Interface mutations in an antibody Fv against an LprI-like protein

The starting design was an antibody Fv modelled across a helical surface of a lysozyme inhibitor LprI-like N-terminal domain-containing protein from Acidobacteriota. All structures and binding changes described here were computational predictions, not observations.

Target sequence: MKRGLKPLALASELFVAFLLASIPARAQHMNEKDSPCGNVAVTVDLFNCLSKARDSSDAKLNSLYKTLRKRLDATDGERLTVAQRLWIQYRDANCSAERKLYEGGTASSAAYLACLEAMTRARTKELAVTYAVKLK

Starting design: VH: QVQLVQSGAEVKKPGSSVKVSCKASGGSLSDYAIGWVRQAPGQGLEWMGVIDTLIGITDYPQRFQGRVTITADESTATAYMELRSLRSDDTAVYYCARQEVFGTPSYDDDYWGQGTLVTVSS VL: DIQMTQSPSSLSASVGDRVTITCRASDMISSYLNWYQHKPGEAPKLLIYSASRLYTGVPSRFSGSGSGTDFTLTINNLQPEDFATYYCQQTFFTPYSFGGGTKVEIK

A model of the two together, with the target as the first chain:
């Protein structure tokens, strides 16, 4: 077996279909409540805003990761690194799929950047929860 | 002080395969992704794909999909690139290089292998 | 896939000249662009990353600029060791394609 994780096959529950009917149809990362560029109207300005936001989210995640690597022992540090490598692959595949819904140009790149930003910001929050005891 | 040392030049016949090795010395292979780049005579650089050496996940351009296989052996700190069904236009110098892994920044690291000439001729 | 168009394909210059090389992406790539120097018989060397950030140990006569689709590498006060082929590479979206290269030759 290659060093990949295989998804587990999960049994479907009839109750889940009922809950999915209430999900809003506008679930793009640019439309999320916490999106840093939600109020930018001009397309070029949106792209520039998303580029800066993506860079900022990446810097924050990398800073937290470095702090955790310094505080964790070798075994726990390796577990964190494996999880981060797998998460990067997941993020990139997910955001690539979102990008592919567009036919290129500014809209395609904006969707990709917004996805990267949002998922990276969410991952930083997730790591802060998981490792709270190491962060104080 | 990481060095990437590649295997020696090879001469191959059309239709055969080549497997170029790239050994990391002075560090662990699993800390980085390893990318492969080639240059045919009189041509530019061409990105051929990458492997995340820790988790074994690869990515290839569509033009190489089905012909290239990139692998890594952490126990020997060695990455490999195999190109199958060789044609004369596969004659090139093949380089391995460390690539950035998102979430583990390595801003000071630009390491390339020395290159491996592969000549494909009848 | 993202295509990178590099211009000019070659140029001739003298020591002390200012040289400008351009690279255009077929899609918006923000600032995810690297510049490499490549000499025959050597591996490529990183000069500029993230469009404008100077790599460690690279002389300050090299500079990069641009964002979005249009990028420029500038070499001020060209030195004898700068005669090489220069490549841009986008690092925004796989496959991470290179430009066609610009050969800088001594006049």
């Amino acid at each position: 077996m290659k060093r990949g994780l295989k998804p587990l096959a999960l049994a479907s529950e009839l109750f889940v279909a009922f809950l999915l009917a209430s999900i809003p149809a506008r679930a793009q990362h640019m439309n999320e409540k916490d999106s840093p560029c939600g109020n930018v109207a001009v397309t070029v300005d949106l792209f520039n805003c998303l580029s800066k936001a993506r860079d900022s989210s990446d810097a924050k995640l990398n800073s937290l990761y470095k702090t955790l690597r310094k505080r964790l022992d070798a075994t726990d540090g390796e577990r964190l690194t494996v999880a981060q490598r797998l998460w990067i692959q997941y993020r990139d595949a997910n955001c690539s799929a979102e990008r592919k819904l567009y036919e290129g140009g500014t809209a395609s790149s904006a969707a990709y950047l917004a996805c990267l930003e949002a998922m990276t910001r969410a991952r930083t929050k997730e790591l802060a929860v998981t490792y709270a005891v190491k962060l104080k | 002080q990481v060095q990437l040392v590649q295997s020696g030049a090879e001469v191959k016949k059309p239709g055969s395969s080549v497997k170029v090795s790239c050994k990391a010395s002075g560090g662990s292979l699993s800390d980085y992704a390893i990318g492969w780049v080639r240059q045919a005579p009189g041509q530019g650089l061409e990105w051929m794909g990458v492997i995340d050496t820790l988790i074994g996940i690869t990515d290839y351009p569509q033009r190489f999909q089905g012909r290239v296989t990139i692998t890594a052996d952490e126990s020997t700190a060695t990455a490999y690139m195999e190109l199958r069904s060789l044609r004369s236009d596969d004659t090139a110098v093949y380089y391995c290089a460390r690539q950035e892994v998102f979430g583990t920044p390595s801003y000071d690291d630009d390491y390339w292998g020395q290159g491996t000439l592969v000549t494909v001729s009848s | 896939d993202i295509q990178m168009t590099q211009s000019p394909s070659s140029l001739s210059a003298s020591v002390g000249d200012r040289v400008t090389i351009t690279c255009r992406a077929s899609d918006m790539i923000s600032s995810y662009l690297n510049w490499y120097q490549h000499k025959p018989g050597e591996a490529p060397k990183l000069l500029i990353y993230s469009a404008s950030r100077l790599y460690t140990g690279v002389p300050s006569r090299f500079s990069g600029s641009g964002s979005g689709t249009d990028f420029t590498l500038t070499i001020n006060n060209l030195q004898p060791e700068d005669f090489a082929t220069y490549y841009c590479q986008q690092t925004f979206f796989t496959p991470y394609s290179f430009g066609g290269g610009t050969k800088v030759e001594i006049k």

Binder residues are labelled HC (heavy chain) or LC (light chain), and unlabelled residues belong to the target. Numbering is sequential along each chain.

HC Asp52 formed a salt bridge with Arg85, while HC Leu54 and HC Ile55 lay against that arginine and its neighbours. LC Phe92 and LC Phe93 met a second patch around Tyr112, and CDR-L1 reached Phe47, Arg54 and Ser109. Each variant was built on and compared with the best design so far, called the reference.

1. HC L54D/LC S30Q was flagged for a large predicted affinity loss. HC Leu54 had covered Thr81, Val82 and Arg85, and LC Ser30 had hydrogen-bonded to Ser51. The variant could not be placed reliably, so a penalty for burying aspartate against Val82 was only an inference.

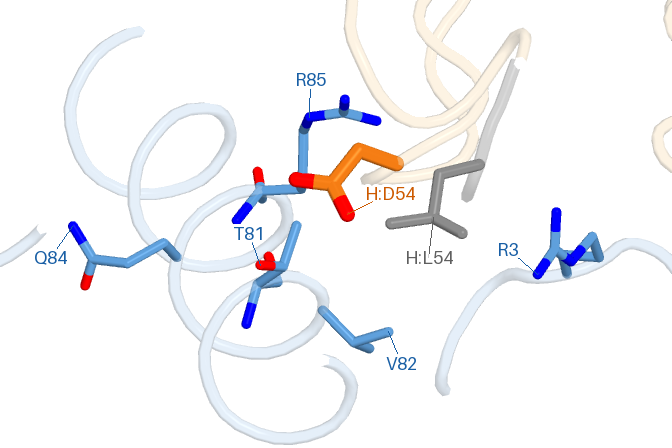
HC L54D is overlaid on the earlier pose near Thr81, Val82 and Arg85, with the old side chain gray, the new one orange and target residues blue. Dashes in these pictures mark polar contacts in a single prediction; only those that persist from model to model count as bonds in the text.

2. Predicted binding by HC L54N/HC Y107T/LC Y32F trailed far behind the reference. The mutations made HC position 54 polar and removed the hydroxyl of LC Tyr32, a residue that had hydrogen-bonded to Arg54 and Asp55. HC Tyr107 had made no stable contact. No dependable structure emerged to separate these effects.

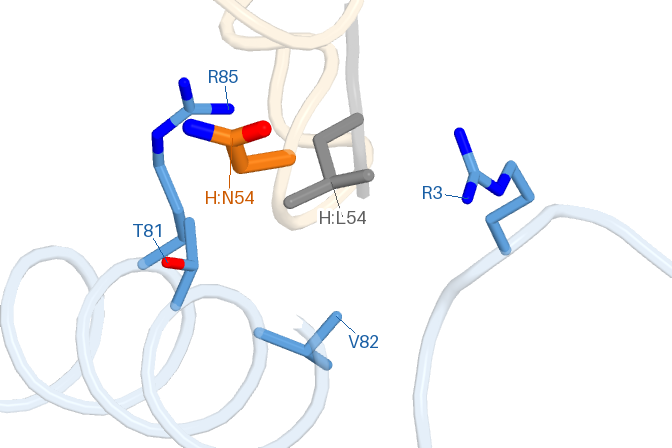
HC L54N is overlaid on the earlier pose near Thr81, Val82 and Arg85.

3. With HC L29F/F102L/T104L, the modelled complex seemed more tightly bound, and this variant became the reference. In CDR-H3, HC Leu102 only grazed Ile88, where phenylalanine had packed, and HC Leu104 just reached Asn62. HC position 29 stayed off the target, and HC Ile55 lost Gln89. These contacts did not explain the gain.

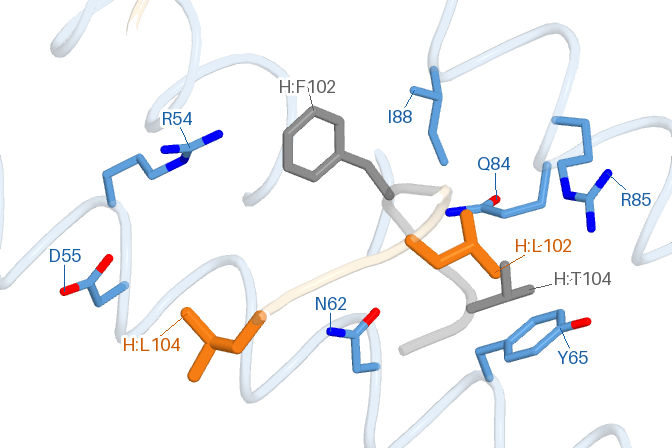
HC F102L/T104L is shown with Asn62, Tyr65 and Ile88.

4. HC D52E/HC L54E/LC F92T was expected to weaken binding sharply. It altered the salt-bridge partner of Arg85, the leucine beside it, and the ring covering Ser109, Tyr112 and Leu113. The new pose was uncertain, but removing nonpolar packing from both patches was a plausible cause.

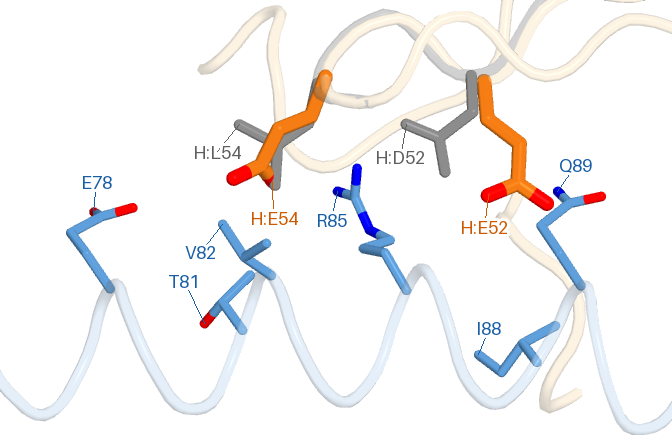
HC D52E/L54E is overlaid on the earlier pose near Glu78, Val82 and Arg85.

5. HC G103D/LC Y32K registered a predicted affinity gain and was carried forward. Where glycine had merely brushed Asn62, HC Asp103 made a backbone hydrogen bond to it and a salt bridge with Arg54, despite nearby Asp58. LC Lys32 gave up the tyrosine's hydrogen bonds and put a positive charge beside Arg54, and HC Asp31 lost its backbone bond to Arg85. The new CDR-H3 contacts may have outweighed these apparent costs.

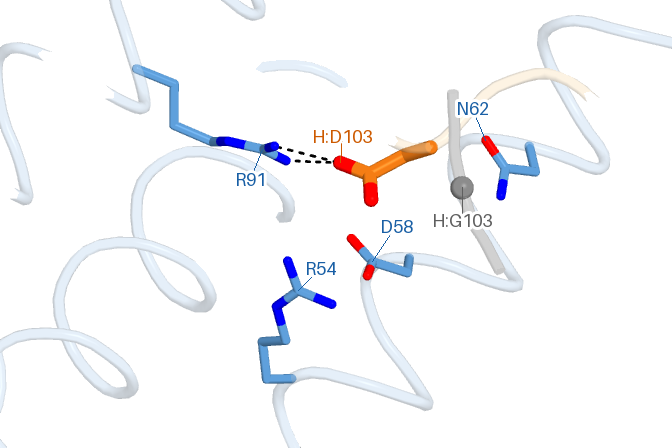
HC G103D is shown with Arg54, Asp58, Asn62 and Arg91.

6. Computed binding by HC S30D/L102E fell far short of the reference. HC Asp30 lost the serine's backbone hydrogen bond to Arg85, although HC Asp31 regained its own. HC Glu102 scarcely reached Ile88, against which leucine had rested. A carboxylate probably suited that nonpolar neighbour poorly.

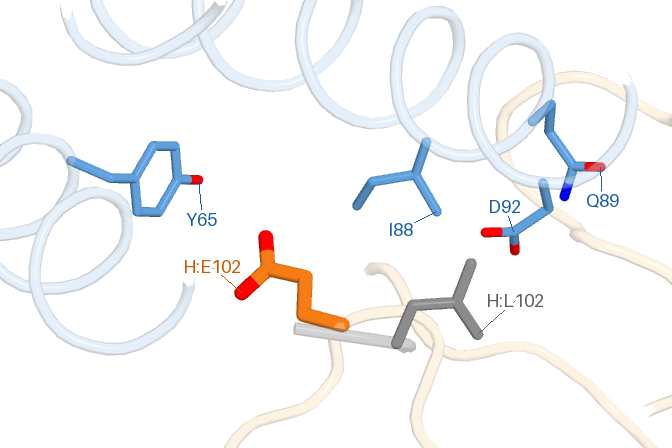
HC L102E is shown with Tyr65, Ile88 and Asp92.

7. With HC I55M/HC L102I/LC F93Y, the modelled complex seemed much more loosely bound. The replaced residues had lain against Arg85 and Leu86, against Ile88, and around Tyr112, respectively. All the mutations were conservative, suggesting that shape mattered, but the pose was too uncertain to locate the problem.

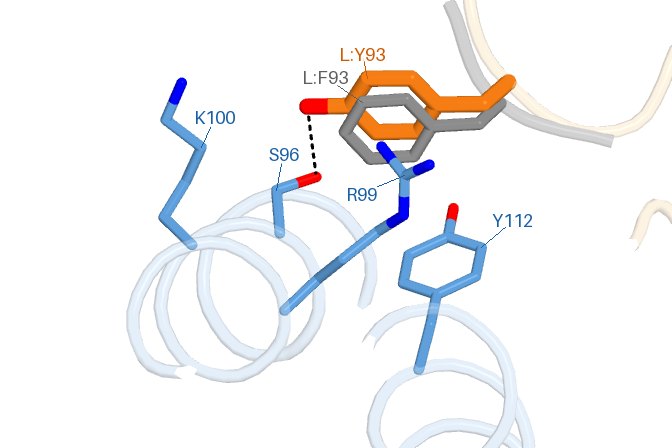
LC F93Y is shown with Ser96, Arg99, Lys100 and Tyr112.

8. HC L54Q/D103N was predicted to weaken binding greatly. HC Gln54 exchanged packing against Val82 for hydrogen bonds to Glu78 and Arg85. HC Asn103 bonded to Asp58 but lost the links to Arg54 and Asn62. The new hydrogen bonds apparently did not repay these losses.

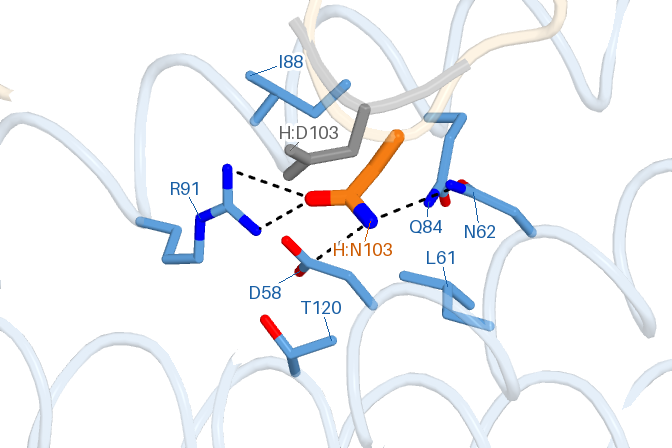
HC D103N is shown with Asp58, Asn62 and Arg91.

9. HC S30T/HC Q99R/LC F93V was flagged for a predicted affinity gain and became the reference. HC Thr30 kept the backbone bond to Arg85, and HC position 99 still made no lasting contact. The smaller LC Val93 retained Arg99 and Tyr112 but left Ser96 and Lys100. Elsewhere, LC Asp27 gained hydrogen bonds to Ser108 and Ser109, while LC Met28 lost Thr106 and HC Asp103 lost its backbone bond to Asn62. The light chain may have settled more favorably, though no mutation could be credited alone.

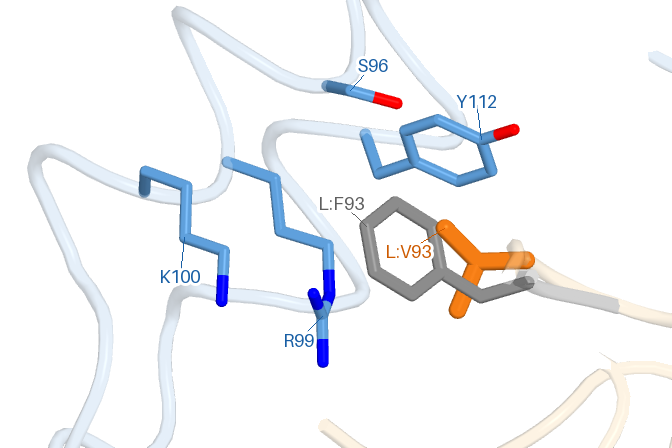
LC F93V is shown with Ser96, Arg99, Lys100 and Tyr112.

10. Predicted binding by HC D31N/D103Y/L104I resembled that of the reference, which was retained. HC Asp103 had hydrogen-bonded to Asn62 near the like-charged Asp58, whereas tyrosine leaned on Tyr65 and Lys66. The other mutated residues remained marginal. Aromatic packing may have compensated for the lost polar contact.

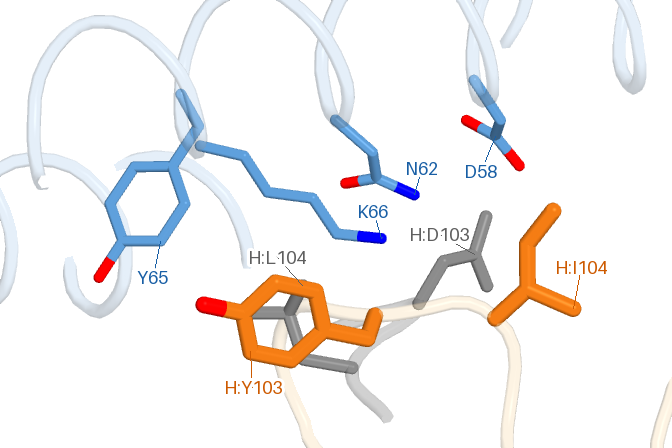
HC D103Y/L104I is shown with Asp58, Asn62, Tyr65 and Lys66.

11. With HC P105S/HC Y107N/LC T94S, the computed complex seemed more tightly bound, and the mutations were kept. HC Ser105 made a hydrogen bond to Asn62 that proline had lacked, while the other mutated positions stayed out of contact. Neighbouring HC Leu104 gained packing against Asp58 and Leu61 and a backbone bond to Asn62. Removing proline's constraint may have let CDR-H3 settle onto this helix.

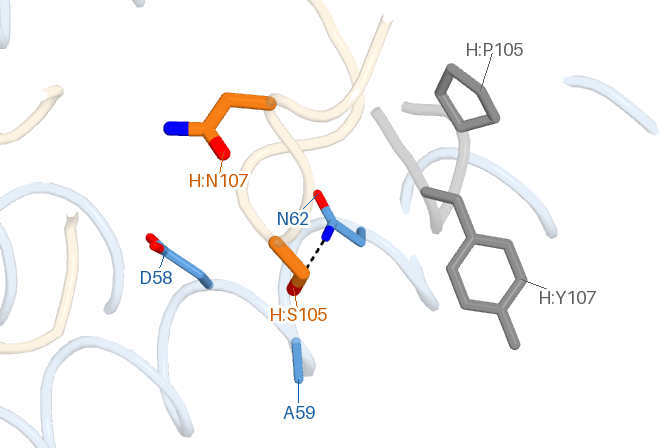
HC P105S/Y107N is shown near Asp58, Ala59 and Asn62, with the old binder overlaid on the new pose.

12. HC L104V/HC S105P/LC K32Y was expected to weaken binding substantially. HC Val104 rested on Asn62 but missed the leucine's partners Asp58, Leu61 and Ile88, and HC residues 103 to 105 lost their hydrogen bonds to Asn62. HC Leu102 also left Gln84 and Arg85. LC Tyr32 recovered its original contacts and HC Asp103 gained salt bridges to Arg54 and Arg91, yet these apparently could not offset the poorer loop fit.

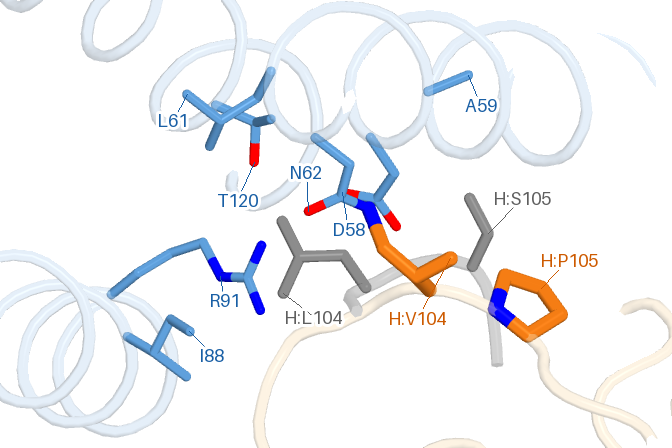
HC L104V/S105P is shown with Asp58, Leu61, Asn62 and Ile88.

13. HC L54Y/LC S30V/LC F92E registered a large predicted affinity loss. HC Tyr54 lost Thr81, and LC Val30 traded hydrogen bonds to Ser51 and Arg54 for wider packing. LC Glu92 formed a salt bridge with Arg54 and kept Tyr112 but uncovered Ser109 and Leu113, while LC Asp27 lost its hydrogen bonds. The added charge pair seemed a poor substitute for the original fit.

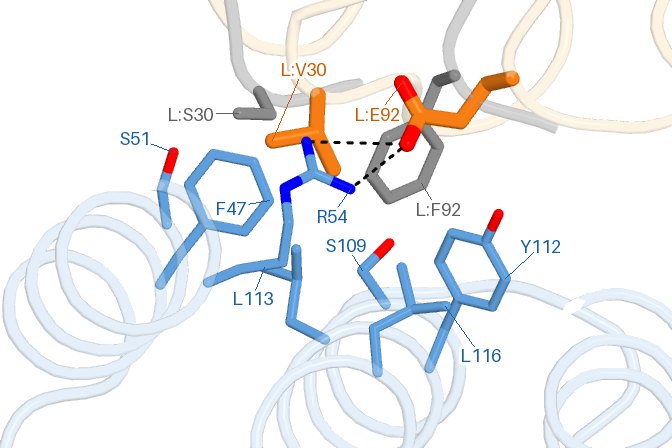
LC S30V/F92E is shown with Phe47, Arg54, Tyr112 and Leu113.

14. Modelled binding by HC S28I/S106L roughly matched the reference, and the variant was not adopted. Neither position engaged the target steadily before or after, so the added nonpolar bulk presumably had nothing to cover. HC Ser105 lost its bond to Asn62 without evident cost.

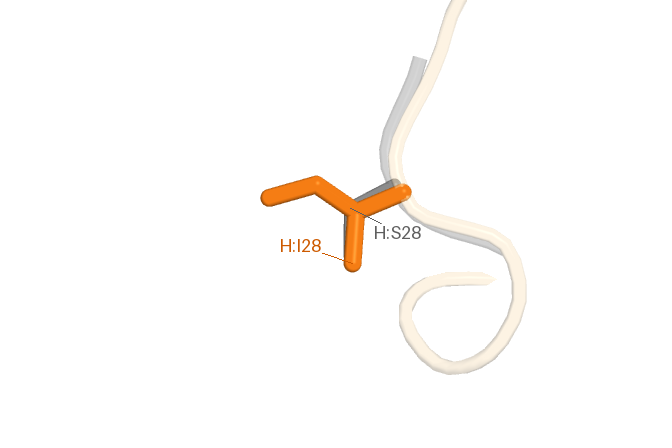
HC S28I is shown with no target residue near enough to draw.

15. With LC D27S/I29K, the predicted complex seemed more loosely bound. LC Ser27 offered only a backbone bond to Ser109, where aspartate had bonded to Ser108 and Ser109. LC Lys29 pressed on Phe47, which isoleucine had only skimmed, but LC Met28 and LC Ser30 both lost that ring, suggesting that CDR-L1 had shifted.

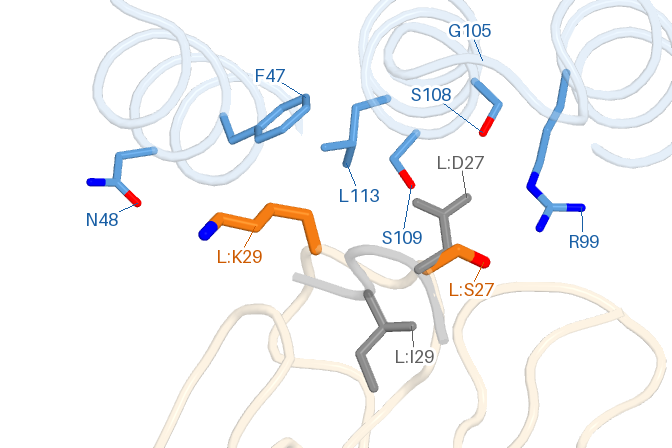
LC D27S/I29K is shown with Phe47, Ser108 and Ser109.

16. HC I55S/LC S30F was predicted to weaken binding severely. HC Ser55 gave up most of the isoleucine's contact with Arg85 and Leu86. LC Phe30 covered Phe47, Ser109 and Leu113, but the serine's hydrogen bonds disappeared, as did those of LC Asp27. Too little bulk at one site and too much at the other may both have contributed.

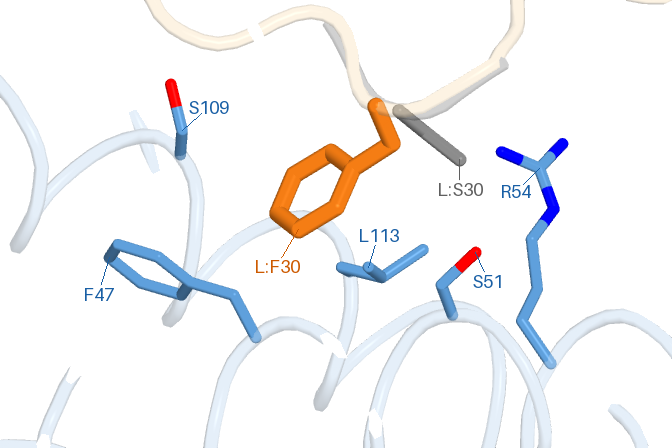
LC S30F is shown with Phe47, Ser51, Ser109 and Leu113.

Variant 11 was the best design overall and was predicted to bind far better than the start, with a confidently modelled interface. It carried HC L29F/S30T/Q99R/F102L/G103D/T104L/P105S/Y107N and LC Y32K/F93V/T94S.

Final design: VH: QVQLVQSGAEVKKPGSSVKVSCKASGGSFTDYAIGWVRQAPGQGLEWMGVIDTLIGITDYPQRFQGRVTITADESTATAYMELRSLRSDDTAVYYCARREVLDLSSNDDDYWGQGTLVTVSS VL: DIQMTQSPSSLSASVGDRVTITCRASDMISSKLNWYQHKPGEAPKLLIYSASRLYTGVPSRFSGSGSGTDFTLTINNLQPEDFATYYCQQTFVSPYSFGGGTKVEIK

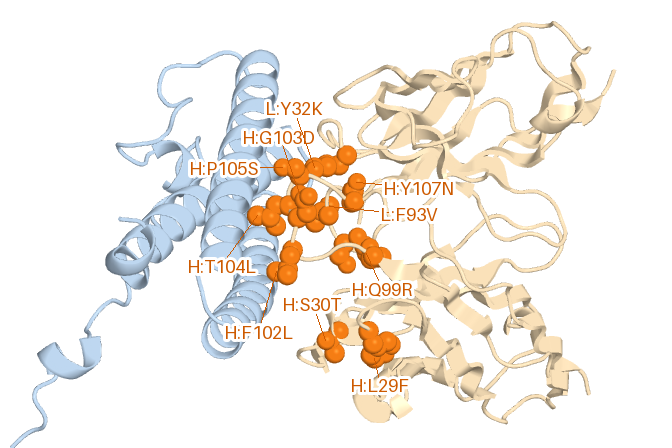
The whole final complex is shown with the target pale blue, the binder pale orange and side chains that differ from the start as orange spheres.

Because mutations always came in groups, preferences at single positions remained inferences. Around Arg85, the predictions favored an acidic partner at HC Asp52, with aliphatic packing from HC Leu54 and HC Ile55. In CDR-H3, they favored leucines at HC positions 102 and 104 and serine over proline at HC position 105, with the loop hydrogen-bonding to Asn62. HC position 103 accommodated aspartate or tyrosine. On the light chain, they favored aromatic LC Phe92 and compact LC Val93 against Tyr112, together with small hydrogen-bonding residues at LC Asp27 and LC Ser30. They disfavored polar or charged replacements at the nonpolar contacts, larger side chains at LC position 30, and new salt bridges obtained at the expense of existing packing.